# Reshaping a nanobody against an ArsR family regulator

The target was a bacterial transcriptional regulator of the ArsR family, or possibly a single domain of it. The site was mostly helical, with many glutamines, lysines and glutamates among its hydrophobic residues, and a 126-residue nanobody faced it with CDR1 and CDR3.

Target sequence: MIKTILGSEVLEKVLIYFSQREKGYGREIAAFYDINVNQIQKQLKKLEEGAVLVSFLEGRTRVYQFNPSYIFLPELKALVQKAFQFYPSDQVEKLQMNRRRPRQTGKP

Starting nanobody: QVQLQESGGGLVMTGGSLRLSCAVSGRTSIVAMVAWFRQAPGKEREFVSGMRWSSGTTYSADSVKDRFTISRDKTKNTVYLQMNSLKPEDTAVYYCAAALLSDTLFLGYTRFWIYWGQGTQVTVSS

The predicted pose of the binder on its target:
Amino acid sequence: MIKTILGSEVLEKVLIYFSQREKGYGREIAAFYDINVNQIQKQLKKLEEGAVLVSFLEGRTRVYQFNPSYIFLPELKALVQKAFQFYPSDQVEKLQMNRRRPRQTGKP
Amino acid sequence: QVQLQESGGGLVMTGGSLRLSCAVSGRTSIVAMVAWFRQAPGKEREFVSGMRWSSGTTYSADSVKDRFTISRDKTKNTVYLQMNSLKPEDTAVYYCAAALLSDTLFLGYTRFWIYWGQGTQVTVSS
């Protein structure tokens, strides 16, 4: 668990979300975890201010992703993966579900 | 939680072929990518070929992409590296590696890959 080092379980969940999904926006992530959208938006803004995430408008929605130029990104992704290995299988499957493929995570 | 075991290494003559296997066991549902790396004596580990587990999409280093083919058997949770037209410079310890997220920006960055096998020696003689 890296939430103790990060100081926030919500921050850990946001990083895990982006480690498994390429892009995301606040209400989508909040609905996924059943967490208050303001808590998610606070973490997204914090991560963007620190250049960990970048955002772009896609239509009327501000969409975030990892900043490929973040100098510690490979180390961050490695750390996040070590935390992810302890996640429950049902959450792993849910995170890995592709919205374009309606069946289980990571399978054709 | 994920274990990787390579096999199929050995001695082969220049121009020959060899097929490596990597058995993936443990919590295999969490694996997002599997790759082969190699390390020649005195050199750093280098990316050879990798595969996105869900889609089967493959990636190979330019130096091997016309000679080496990565493939998988999902029913056996096994990844293969078919190596054809082998050269003495292919001599190395070959490692299987796994990552729990899909990413193509850091394929050659060894710290991105968090599970590693023990390696299998491939020796290509003249």
């Amino acid at each position: 668990m890296i939430k103790t080092i990060l100081g926030s379980e919500v921050l850990e969940k946001v990083l895990i979300y982006f480690s498994q999904r390429e892009k995301g926006y606040g209400r989508e992530i909040a609905a996924f975890y059943d967490i208050n959208v303001n808590q998610i938006q606070k973490q997204l803004k914090k991560l963007e201010e620190g250049a960990v995430l970048v955002s772009f408008l896609e239509g009327r929605t501000r969409v975030y992703q990892f900043n490929p130029s973040y100098i510690f990104l490979p180390e961050l992704k490695a750390l996040v993966q070590k935390a992810f290995q302890f996640y429950p299988s049902d959450q792993v499957e849910k995170l890995q579900m592709n919205r374009r493929r309606p069946r289980q995570t990571g399978k054709p | 939680q994920v274990q990787l075991q390579e096999s199929g290494g050995g001695l082969v003559m220049t121009g020959g072929s060899l097929r490596l296997s990597c058995a993936v066991s443990g919590r295999t549902s969490i694996v997002a990518m599997v790759a082969w790396f190699r390390q020649a004596p005195g050199k750093e580990r280098e990316f050879v070929s990798g595969m996105r587990w869900s889609s089967g999409t493959t990636y190979s280093a330019d130096s091997v992409k016309d000679r080496f083919t990565i493939s998988r058997d999902k029913t056996k949770n096994t990844v293969y590296l078919q190596m054809n037209s082998l050269k003495p410079e292919d001599t190395a310890v070959y490692y299987c590696a796994a990552a729990l997220l899909s990413d193509t920006l850091f394929l050659g960055y060894t710290r991105f890959w968090i599970y590693w096998g023990q390696g299998t020696q491939v020796t290509v003689s003249s």

Numbering runs sequentially along each chain, without an antibody scheme. Every structure and outcome here was computed, and nothing was measured. In each round, a script made replacements in the incumbent, the best design so far.

## Round 1: L101T

L101T, in CDR3, left the modelled interaction about the same. Leu101 had packed against the target's Ser19, Lys77 and Gln81. The shorter threonine lost Lys77 but gained a hydrogen bond from its backbone to Gln81, perhaps an even trade. The starting design stayed.

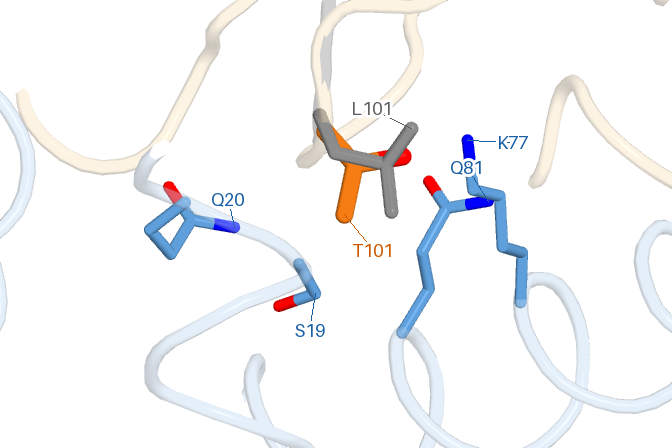
L101T near target Ser19, Lys77 and Gln81, with the old side chain gray, the new one orange and target residues blue. The close-ups each come from a single predicted structure, whose polar contacts are dashed; the text goes by what most predictions agree on, which may be fewer bonds.

## Round 2: L100I and L101M

Pairing L100I with L101M made no appreciable difference to the modelled interaction. Ile100 kept leucine's contacts and added the target's Phe84 and Gln96, while Met101 packed as before and added a backbone hydrogen bond to Gln81. Losses elsewhere, including binder Tyr109's bond to target Glu75, may have offset these gains. Neither replacement was kept.

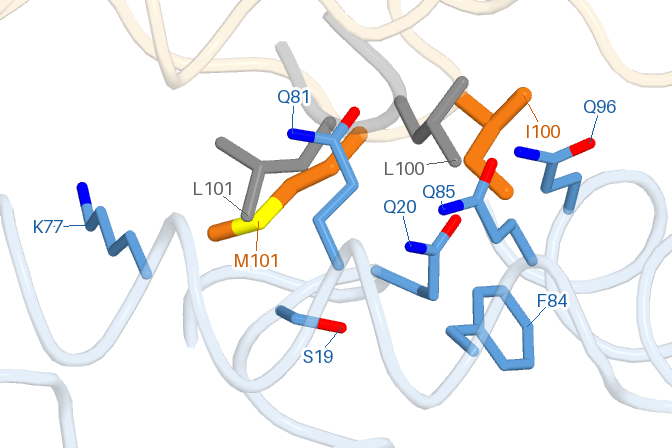
L100I and L101M beside target Ser19, Lys77, Gln81, Phe84 and Gln96.

## Round 3: A99W

With A99W, the modelled interaction got weaker. Ala99, in CDR3, had only grazed target Gln81, and the variant could not be placed reliably on the target. Tryptophan may have been too bulky for the loop to hold its shape.

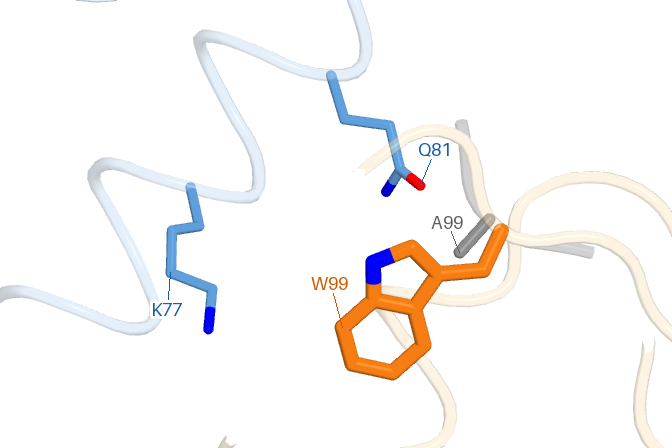
A99W with target Lys77 and Gln81.

## Round 4: R27N and I30P

The CDR1 replacements R27N and I30P weakened the modelled interaction. Arg27 had hydrogen-bonded to the target backbone at Gln85 and Tyr87, and Ile30 had rested on Phe84, Gln85 and Val92. The variant's placement was uncertain. Asparagine's short reach or proline's constrained backbone could have been responsible.

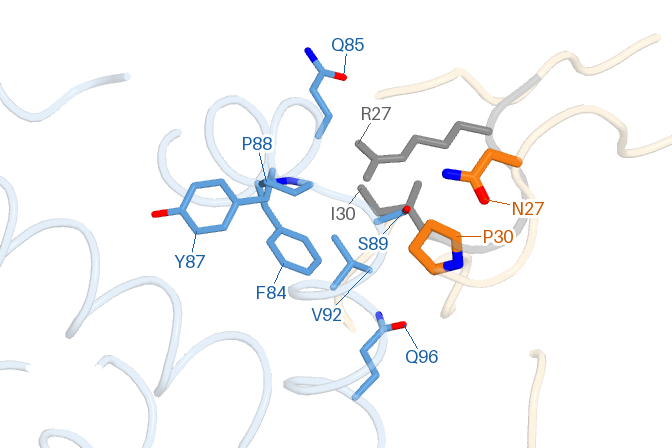
R27N and I30P near target Phe84, Gln85, Tyr87 and Val92.

## Round 5: S29L and I114L

S29L and I114L together strengthened the modelled interaction. In CDR1, Ser29 had scarcely met target Gln96, whereas leucine lay against Ser89, Val92 and Glu93 and bonded to Gln96 through its backbone. In CDR3, Leu114 kept the Gln81 contact and added Lys82. Binder Arg27 also gained a hydrogen bond to target Ser89. Broader packing plausibly helped, though neither replacement could be credited alone. Both entered the incumbent.

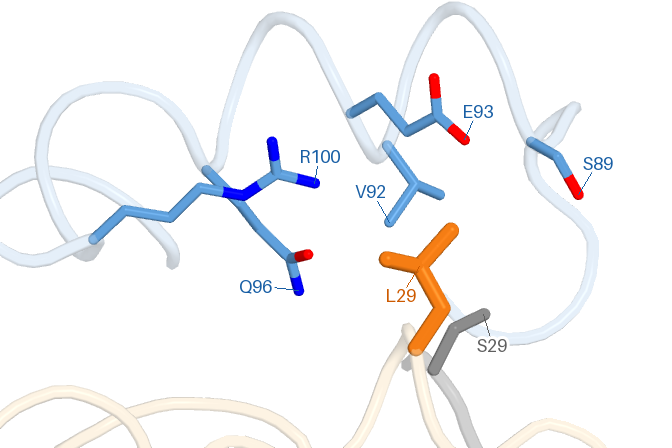
S29L beside target Ser89, Val92, Glu93 and Gln96.

## Round 6: R111L

The modelled interaction grew stronger with R111L. Arg111, in CDR3, had merely brushed target Ala78, but leucine settled against it. An alanine methyl offers nothing to a charged group, so a nonpolar partner probably suited it better. Leu111 was carried forward.

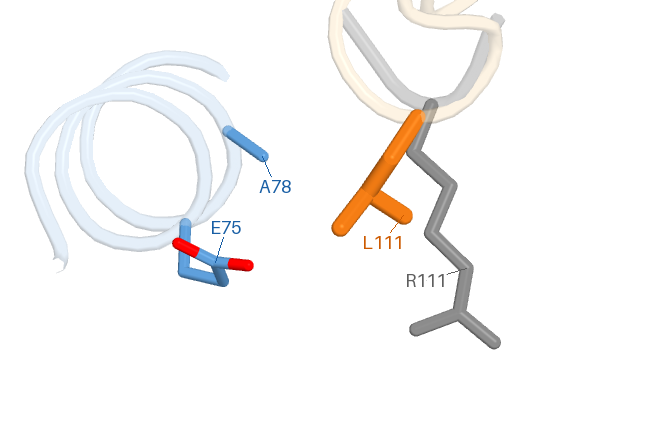
R111L with target Glu75 and Ala78.

## Round 7: A99Y and L100S

Combining A99Y and L100S made the modelled interaction much weaker. No dependable binding arrangement emerged. The pair put a large ring in place of Ala99 and removed the leucine that had covered target Gln81, Phe84 and Gln85. Either could have disrupted CDR3.

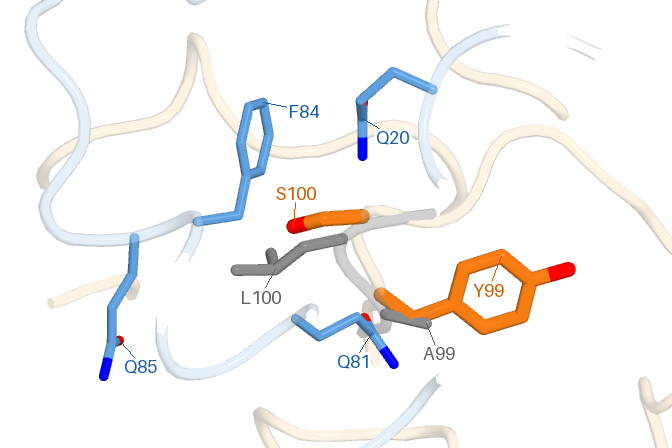
A99Y and L100S near target Gln20, Gln81, Phe84 and Gln85.

## Round 8: L100T

L100T gave a weaker modelled interaction. Threonine preserved the backbone hydrogen bonds to target Gln20 and Gln81, still touched Phe84 and formed another bond to Gln81. However, it no longer packed on Gln81 or Gln85, suggesting that leucine's nonpolar surface was worth more than the new bond. Leu100 remained.

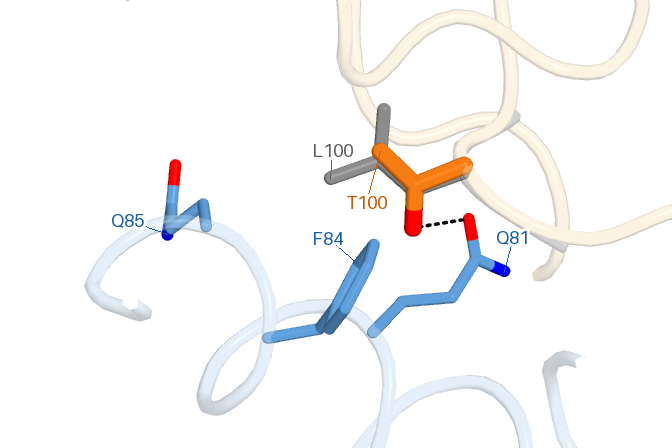
L100T against target Gln81, Phe84 and Gln85.

## Round 9: S102R and F112W

After S102R and F112W, both in CDR3, the modelled interaction was far weaker. Ser102 had hardly touched target Ser19, while arginine reached the backbone of Gln20. Trp112 retained phenylalanine's backbone bond to Gln81 and added packing on Lys77. Binder Leu111 lost target Ala78, hinting that the larger residues shifted the loop, but the contacts did not explain so large a drop.

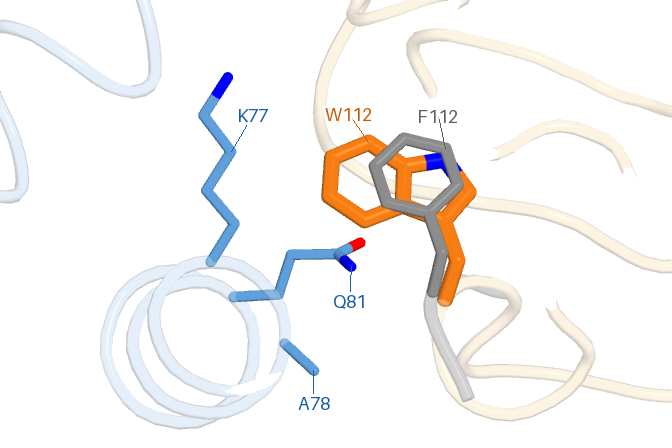
F112W beside target Lys77, Ala78 and Gln81.

## Round 10: R27H and Y59F

R27H with Y59F sharply weakened the modelled interaction. The prediction gave no trustworthy placement. Tyr59, in CDR2, had no steady target contact, whereas Arg27 had bonded to the target's Gln85, Tyr87 and Ser89. That made losing arginine the likelier cause, although the replacements were not separated.

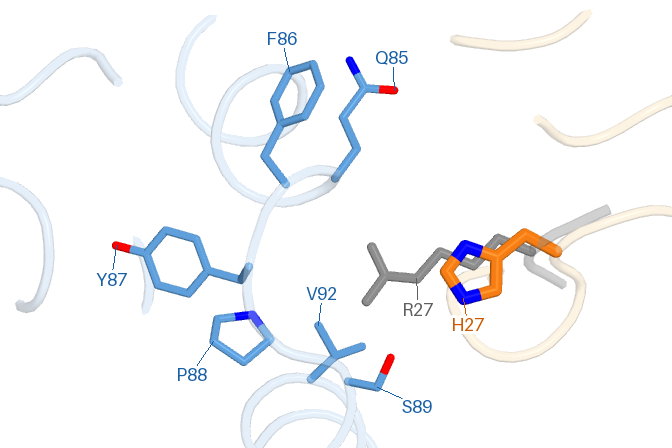
R27H near target Gln85, Tyr87 and Ser89.

## Round 11: L29K and L111Y

The modelled interaction held roughly level with L29K and L111Y. Lys29 exchanged leucine's packing and backbone bond for a salt bridge to target Glu93. Tyr111 left Ala78 to pack on Pro74 and Glu75, hydrogen-bonding to the glutamate, while binder Tyr109 lost its own bond there. Gains and losses apparently balanced, and the incumbent kept both leucines.

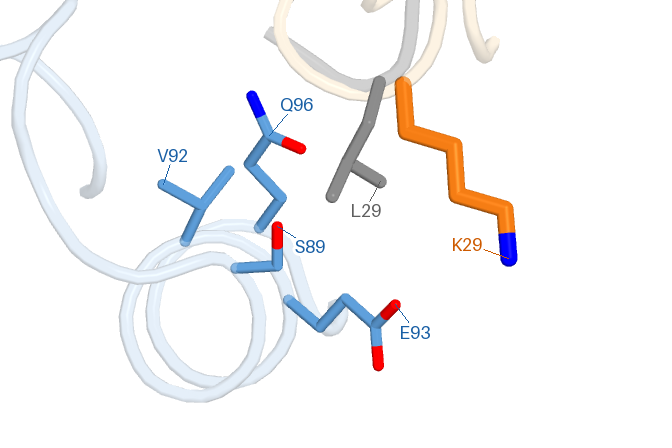
L29K with target Ser89, Val92, Glu93 and Gln96.

## Round 12: Y115R

Y115R, at the end of CDR3, weakened the modelled interaction. Tyr115 had hydrogen-bonded to target Gln85, which arginine only skimmed, and binder Leu29 also lost its backbone bond to Gln96. Tyrosine's rigid ring may have positioned a bonding group better than a flexible chain could.

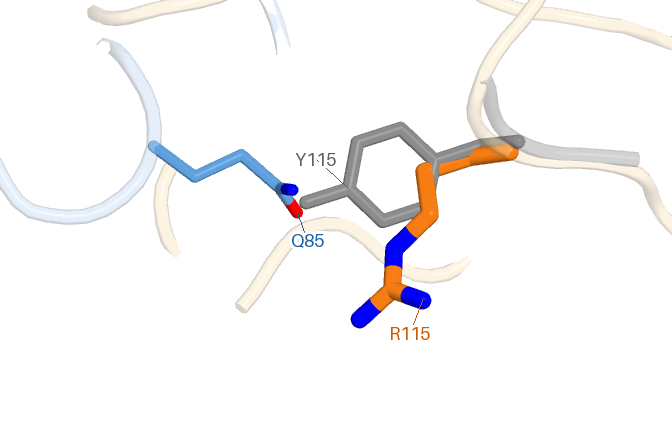
Y115R beside target Gln85.

## Round 13: L101M

On its own, L101M made the modelled interaction much stronger. Methionine packed on the same target residues as leucine, Ser19, Lys77 and Gln81, so the contacts did not explain the gain. Its flexible, unbranched chain may have fitted more closely. Round 2 had shown no such benefit, but there it came with L100I and an earlier background. Met101 joined the incumbent.

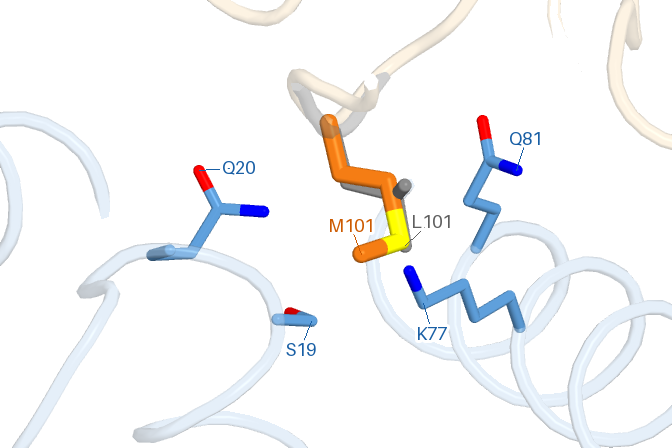
L101M among target Ser19, Gln20, Lys77 and Gln81.

## Round 14: L29I

Little changed in the modelled interaction with L29I. Isoleucine still packed on target Val92 and Glu93, though it gave up Ser89 and the backbone bond to Gln96. Those contacts seemed dispensable here. The incumbent retained Leu29.

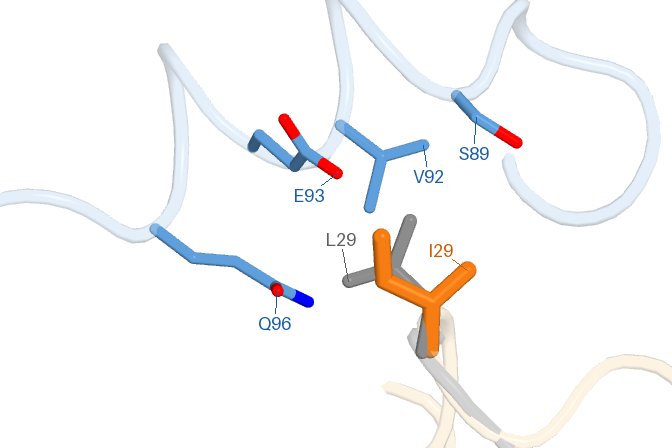
L29I near target Ser89, Val92, Glu93 and Gln96.

## Round 15: M101F

M101F left the modelled interaction far weaker. The ring kept target Ser19 and Gln81, abandoned Lys77 and reached Gln20, Val80 and Phe84. Meanwhile, binder Ile30 lost Phe84, and the framework residue Gln1 lost its bond to the Gln85 backbone. Phenylalanine touched more of the target, but its rigid bulk may have displaced the surrounding interface.

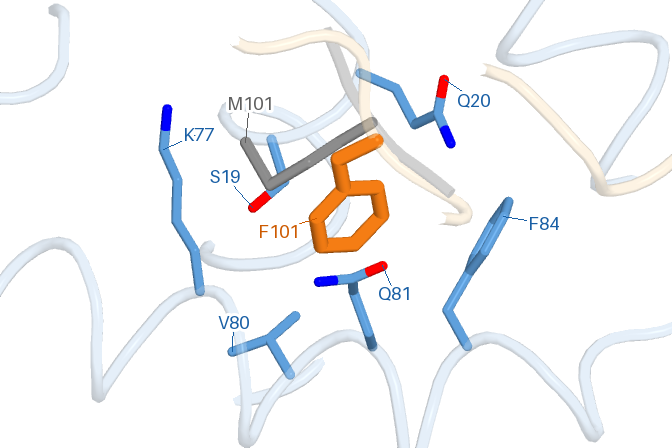
M101F with target Ser19, Gln20, Lys77, Val80, Gln81 and Phe84.

## Round 16: R27N and F112K

A much weaker modelled interaction followed R27N and F112K. The variant could not be positioned with confidence. It lacked the arginine that had bonded to target Gln85, Tyr87 and Ser89, and the ring that had packed on Gln81. Lys112 might also have been repelled by target Lys77, but neither replacement was isolated.

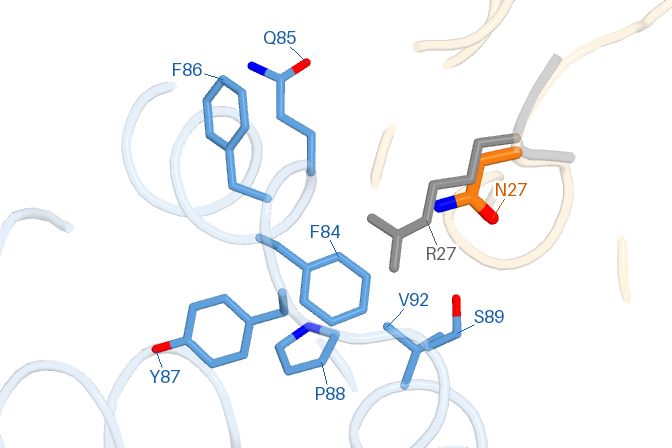
R27N near target Gln85, Tyr87 and Ser89, with the variant laid onto the earlier design's pose.

## Round 17: I30L and F112M

I30L and F112M left the modelled interaction essentially unchanged. Leu30 matched isoleucine's packing on target Phe84, Gln85 and Val92. Met112 kept the backbone bond to Gln81 but moved its packing to Pro74 and Lys77, while binder Phe106 lost Lys77 and Leu111 shifted from Ala78 to Pro74. The hydrophobic contacts seemed simply to have been redistributed, and the incumbent stayed.

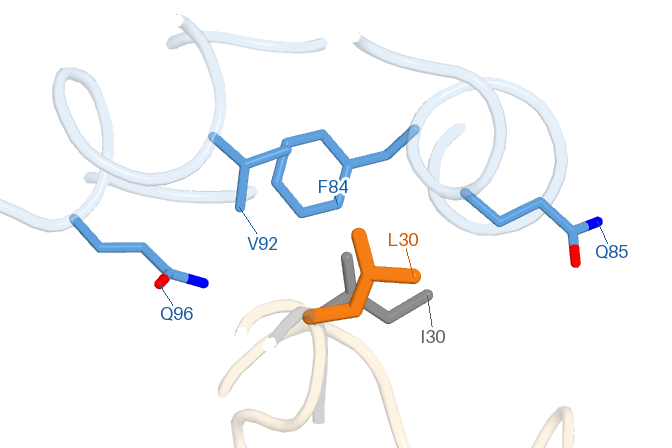
I30L against target Phe84, Gln85 and Val92.

## What the predictions favor

The best design came from round 13 and carried S29L, L101M, R111L and I114L. Its interface was predicted with confidence, and its modelled interaction was far stronger than the starting design's.

Final nanobody: QVQLQESGGGLVMTGGSLRLSCAVSGRTLIVAMVAWFRQAPGKEREFVSGMRWSSGTTYSADSVKDRFTISRDKTKNTVYLQMNSLKPEDTAVYYCAAALMSDTLFLGYTLFWLYWGQGTQVTVSS

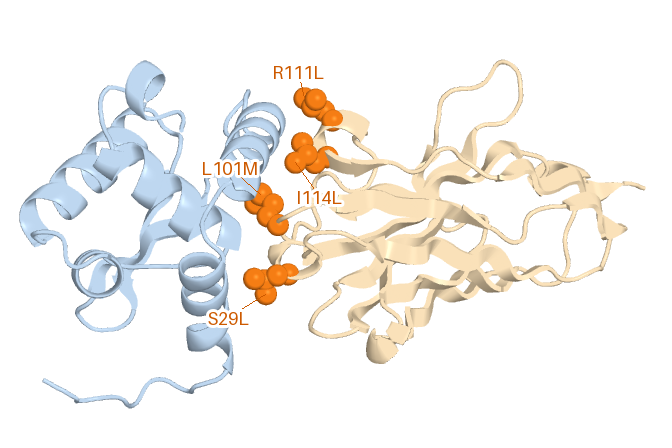
The whole final complex, with the target pale blue, the binder pale orange and the side chains that differ from the start as orange spheres.

The predictions favored aliphatic side chains around target Gln81. Binder position 100 suited leucine better than threonine, position 101 did best with flexible methionine, and Phe112 and Leu114 added packing. Leucine at 111 suited target Ala78. In CDR1, leucine or isoleucine at 29 and 30 covered the surface around target Val92.

The favored polar anchors were binder Arg27, reaching target Gln85, Tyr87 and Ser89, and binder Tyr115, bonding to Gln85. Every variant lacking Arg27 lost its reliable placement, though each carried a second replacement. Binder Asp103's salt bridge to Lys77, the packing of Leu105 and Phe106, and Tyr109's bond to Glu75 also featured in the final interface, but those positions were never varied.

The predictions argued against large rings at binder position 99, phenylalanine at 101, small polar residues at 100 and arginine at 115. Tryptophan or lysine at 112 also warranted caution, though both appeared only in pairs. Overall, this site seemed to favor moderately sized hydrophobic side chains that fitted without disturbing the polar anchors.